User: The target is a DUF192 domain-containing protein from a Gemmatimonadota bacterium.

Target sequence: MKIVHWPFTIILAIGSVLGTARDSRFVAQSSLTQVGTALVILDNDTITAEVAATSEERSKGLMDREEVPDGTGMLFTFEREAMRTFWMQDTLVDLDIAFLDASMTIIDIQEMESGSSQIYESSGPAKFALEVPKGWFAEHHIMIGSRAKIVFL

Starting minibinder: FAIDPDSPSLLDRAFLAMLRFVKEYFKKEGLKIDNDLYGLFPEAYKELKEIQEELEKKGIELSDEEIKELAEEYAKKVIEKYKEIKANQ

Model: All structures and binding changes here come from a prediction model's assessment of each variant's interface, not from measurement.

User: The first round is E54→D. Binder E54 rests against target V17. What happens?

Model: The substitution is predicted to be neutral, so the starting design stays. The shorter D54 has no stable contact, the pose shifts, and binder E69 leaves target W6. These contacts seem to matter little.

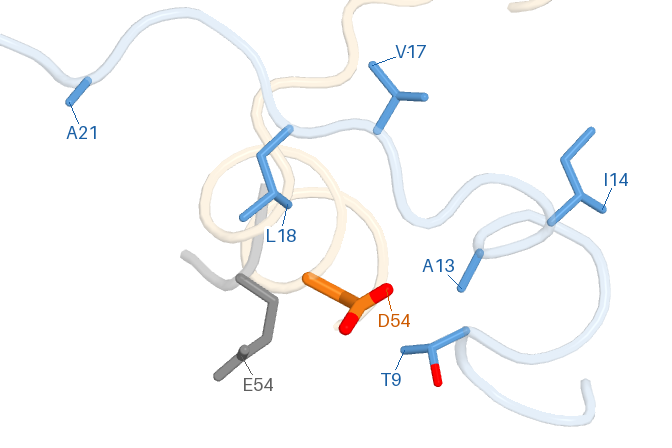
E54→D near target I14, V17 and L18, with the old side chain gray, the new one orange and target residues blue. Here and below, any dashes link polar atoms that lie close in one sampled model; the text counts only contacts that most of the models share.

User: What about S9→N, at a loop serine with no consistent target contact?

Model: Predicted affinity rises, making this the best design so far. N9 only grazes target S59, but the pose shifts: binder E47 and Y74 meet target W6, and binder L70 meets target I10, while binder E69 leaves W6. The benefit may come indirectly from this repositioning.

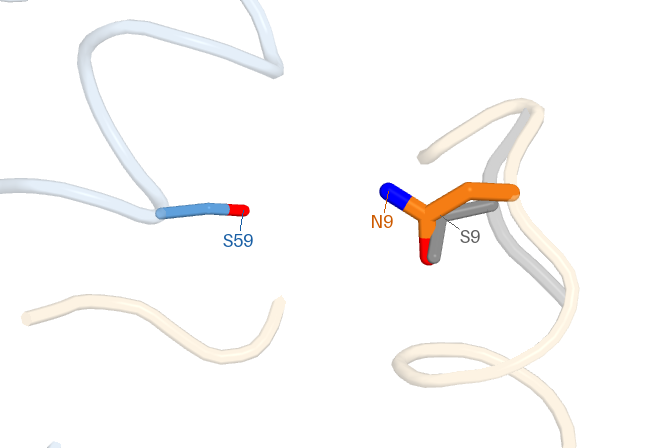
S9→N near target S59, with the old binder overlaid on the new pose.

User: Building on N9, take A2→F/F41→Y. Binder loop residue A2 contacts target R58, F76, F78 and F86, and F41, in helix 2, contacts target I119.

Model: The modelled interaction gets weaker. Both positions keep their partners, and F2 adds target R84. Binder D4 gains a hydrogen bond to target S55 but loses its salt bridge to R84, and binder I3 leaves target T85. A bulky ring at position 2 may disturb its neighbors, though Y41 could also contribute.

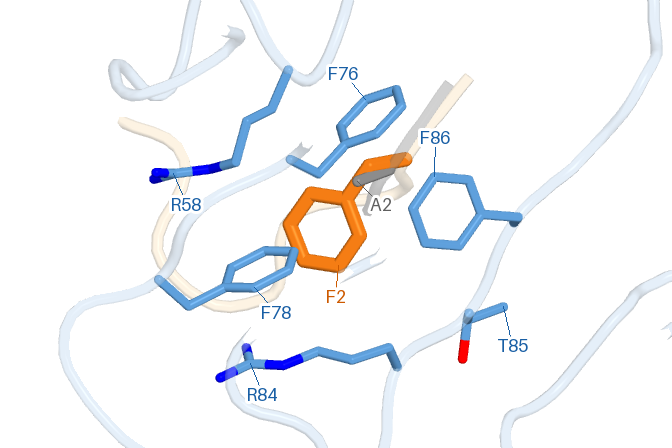
A2→F among target R58, F76, F78, R84 and F86.

User: And S7→T/A44→V? Binder S7 just brushes target S55, and A44 has no regular partner.

Model: Predicted affinity falls. T7 hydrogen-bonds to S55, and V44 stays out of contact. However, binder F15, L70 and Y74 lose target W87, I10 and W6, respectively. The lost hydrophobic packing may outweigh the polar gain.

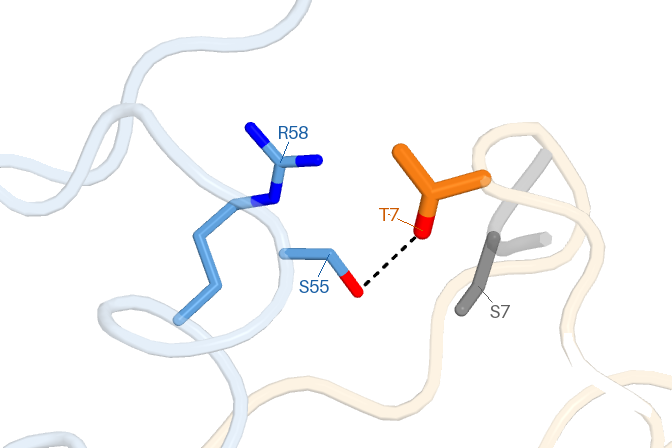
S7→T beside target S55 and R58.

User: Next is F1→G/D36→E. Binder F1 lies against target S59, M63, W87 and Q89, with a backbone hydrogen bond to W87. D36 has no stable contact.

Model: This pair is computed to be unfavorable. G1 keeps only the backbone bond, and E36 finds no partner. The pose shifts, separating binder A2 from target F76 and binder P42 from W87. Removing the side chain at position 1 is a plausible cause, though not an isolated one.

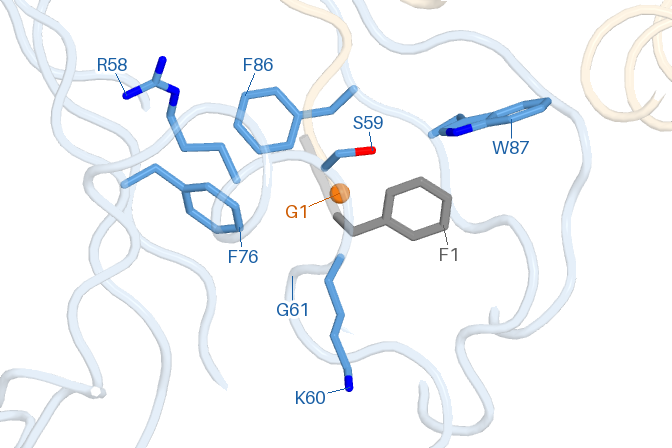
F1→G near target S59, K60 and W87.

User: How does L19→M/I51→Y fare? Binder L19, in helix 1, contacts target I119, while I51 skims target P7 and I10.

Model: Predicted affinity drops sharply. The model cannot place the binder reliably, so there are no contacts to explain the drop or separate the two substitutions.

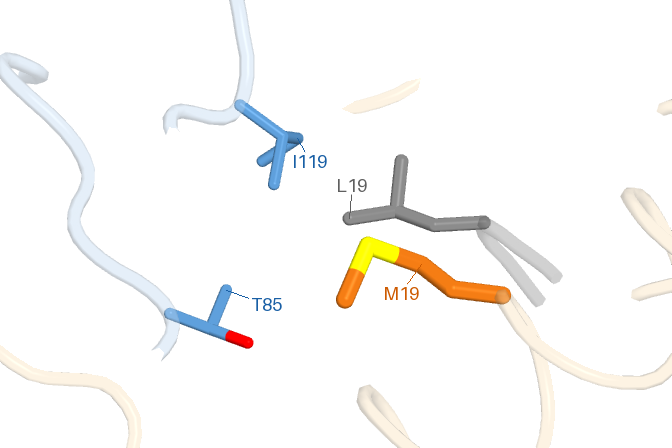
L19→M near target T85 and I119.

User: Consider L19→V/Y74→W. Binder L19 sits against target I119, and Y74, in helix 3, against target W6.

Model: The modelled interaction gets much weaker. W74 still meets W6, but V19 loses I119, and binder E47 leaves W6 as the pose shifts. Leucine's particular shape may matter, since both shorter valine and unbranched methionine fare poorly, although each comes with another substitution.

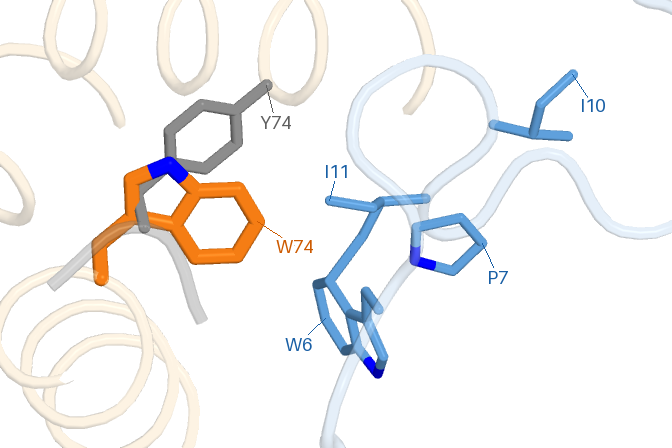
Y74→W beside target W6, P7 and I10.

User: What about F41→I/Y74→F, where the binder's rings contact target I119 and W6, respectively?

Model: Predicted affinity decreases greatly. I41 contacts target W87 instead, and F74 hardly reaches W6. In the shifted pose, binder I3 loses W87 and binder Y38 loses I119. Position 41 may need an aromatic ring to seat this patch, but the missing hydroxyl at 74 could also matter.

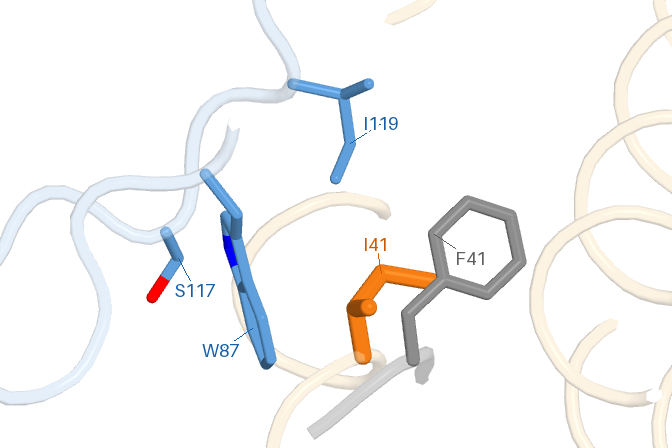
F41→I among target W87, S117 and I119.

User: Now Y38→D/E73→A. Binder Y38, in helix 2, spans target S117, Q118 and I119, while E73 lightly touches target T9.

Model: This is predicted to be strongly deleterious. D38 retains only S117, A73 grazes target P7, and the pose shifts. A short, charged aspartate probably cannot cover the loop as tyrosine does, though A73 may share responsibility.

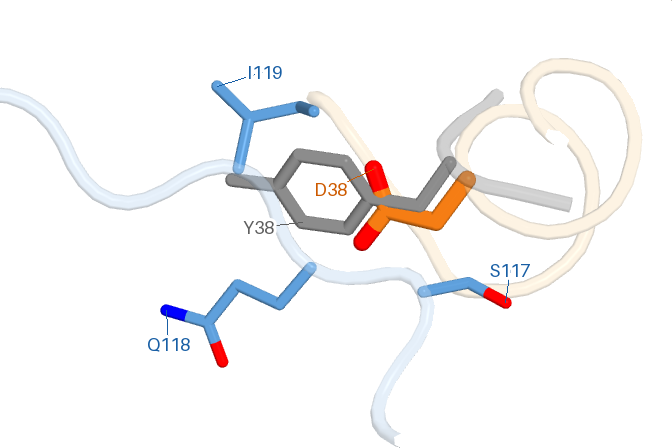
Y38→D beside target S117, Q118 and I119.

User: And E43→L/Y45→N in helix 2? Binder E43 has no lasting contact, and Y45 leans on target W87.

Model: Predicted affinity falls steeply, and no dependable pose emerges. Losing aromatic packing against W87 is one possible reason, but there are no contacts to confirm it.

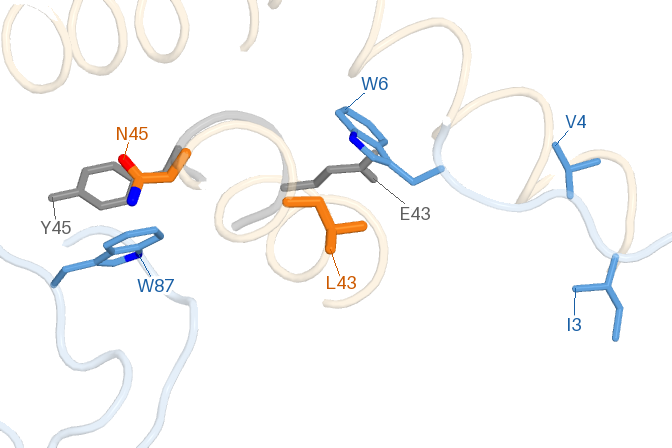
E43→L/Y45→N with target I3, V4, W6 and W87.

User: What does F41→R do alone, replacing the binder ring that contacts target I119?

Model: It is computed to be highly unfavorable, leaving the binder's placement uncertain. Here the loss belongs to position 41. A flexible, charged side chain probably suits this hydrophobic spot poorly, and the earlier isoleucine result suggests that hydrophobicity alone may not suffice.

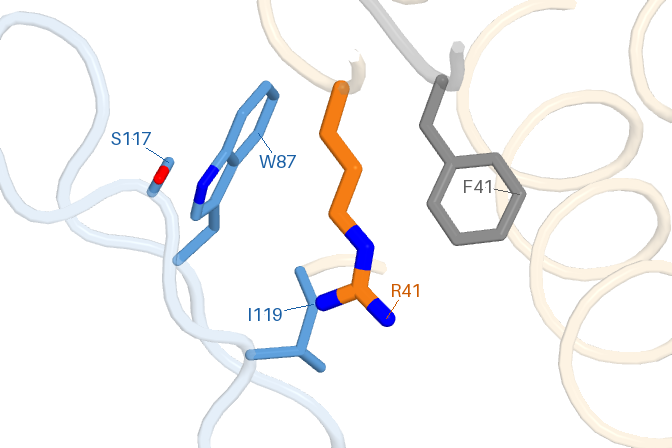
F41→R near target W87, S117 and I119.

User: Take F1→H/E73→V. Binder F1 contacts target S59, M63, W87 and Q89, and E73 brushes target T9.

Model: Predicted affinity decreases. H1 adds hydrogen bonds to W87 and the backbones of S59 and Q89. V73 meets target W6, while binder E47 and Y74 leave it as the pose shifts. The contacts give no clear explanation, and extra hydrogen bonds evidently guarantee no gain.

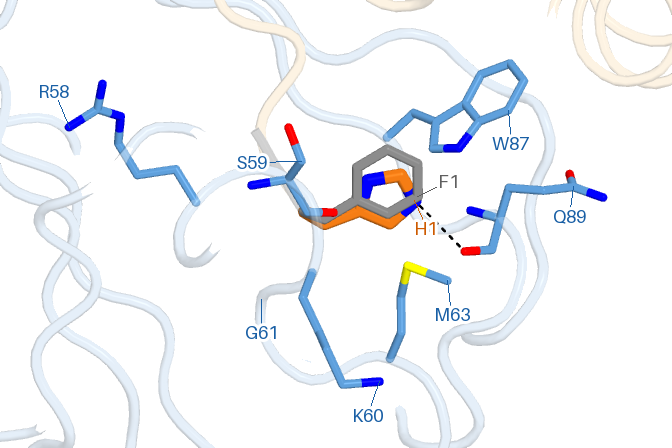
F1→H among target S59, K60, M63, W87 and Q89.

User: What about F1→W/F41→Y? Binder F1 has those same partners, and F41 contacts target I119.

Model: The modelled interaction gets stronger, and this becomes the best design so far. W1 lies against target S59, K60, M63 and W87, keeps the backbone bond to W87, and hydrogen-bonds to the Q89 backbone. Y41 preserves the ring against I119. The larger indole may fill its site better, but neither substitution is tested alone. The gain comes despite binder E47 and Y74 leaving target W6.

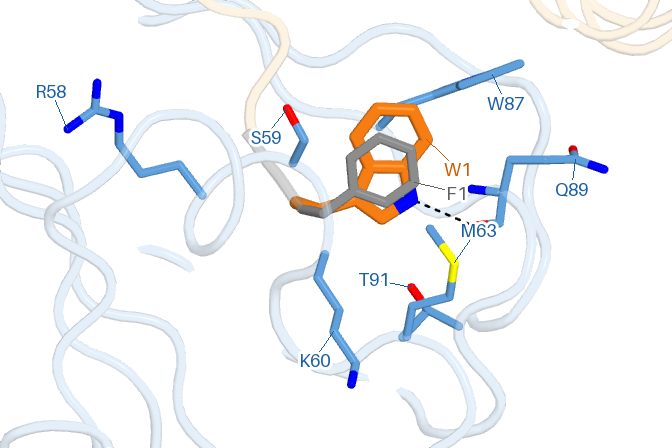
F1→W among target S59, K60, M63, W87 and Q89.

User: From that design, try W1→R/A71→G. Binder W1 has the contacts just described, and A71, in helix 3, has no steady ones.

Model: Predicted affinity increases, so both substitutions join the best design so far. R1 packs less widely but keeps target M63 and the W87 backbone bond. It hydrogen-bonds to the backbones of target S59 and Q89 and forms a salt bridge with target D90. The pose shifts, and binder Y38 trades target I119 for a backbone hydrogen bond with target S117. Arginine's reach and charge plausibly help, although G71, still out of contact, could act indirectly.

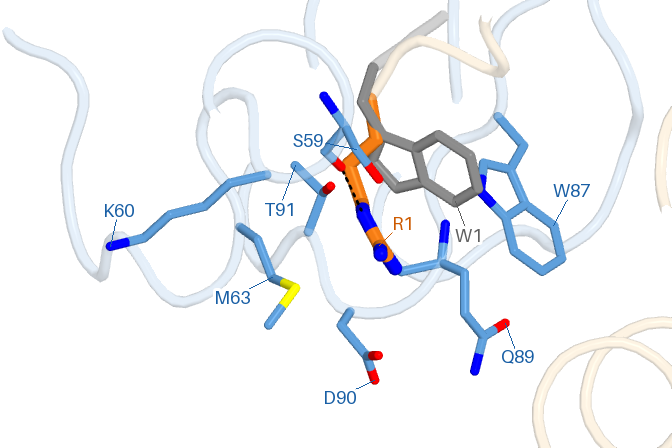
W1→R among target S59, M63, W87, Q89 and D90.

User: And D6→M/Y45→Q? Binder loop residue D6 forms a salt bridge with target R80, and Y45 rests on target W87.

Model: The modelled interaction weakens greatly. Uncharged M6 only grazes R80, while Q45 still touches W87 in a shifted pose. Losing the charge pair, the aromatic ring or both could explain it. Both amide replacements at 45 accompany large losses, which hints that the ring matters.

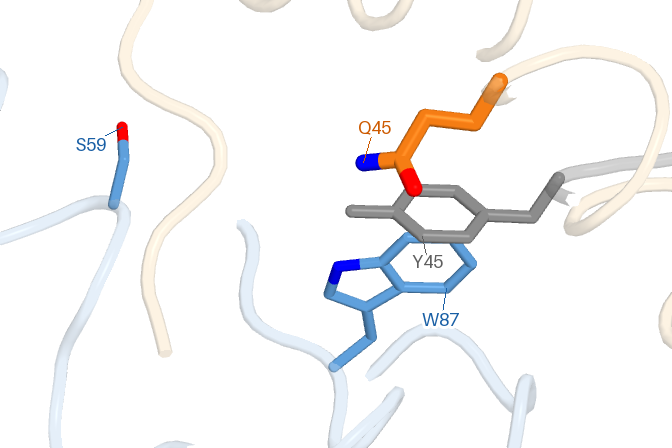
Y45→Q near target S59 and W87.

User: Which design is best overall, and what does this target want?

Model: The best carries F1→R/S9→N/F41→Y/A71→G. Its predicted affinity is far higher than the starting design's, and its interface is modelled with confidence.

Final sequence: RAIDPDSPNLLDRAFLAMLRFVKEYFKKEGLKIDNDLYGLYPEAYKELKEIQEELEKKGIELSDEEIKELGEEYAKKVIEKYKEIKANQ

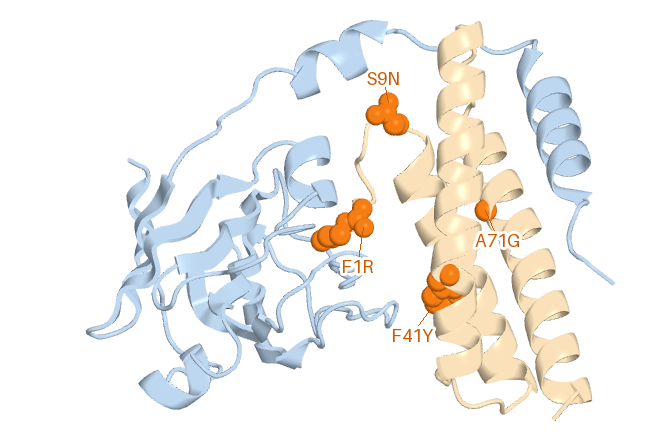
The final complex, with the target pale blue, the binder pale orange and side chains that differ from the start as orange spheres.

The predictions favor a binder whose first three residues make backbone hydrogen bonds to target W87, R58 and T85. Position 1 does best with a large side chain, especially arginine reaching target D90, while position 2 seems to prefer small alanine. Binder D4 and D6 pair with target R58 and R80, binder K23 pairs with target E121, and asparagine is favored at binder position 9.

On the helices, the predictions favor aromatics at binder 38, 41 and 45, facing target S117, I119 and W87, respectively, with leucine at 19 also against I119. Tyrosine at binder 74 is retained, though its contact with target W6 comes and goes.

They argue most directly against arginine at 41. Variants that remove the rings at 38, 41 or 45, replace L19 or Y74, lose the charge at 6, or put glycine or histidine at 1 also fare poorly, but that evidence comes from paired substitutions.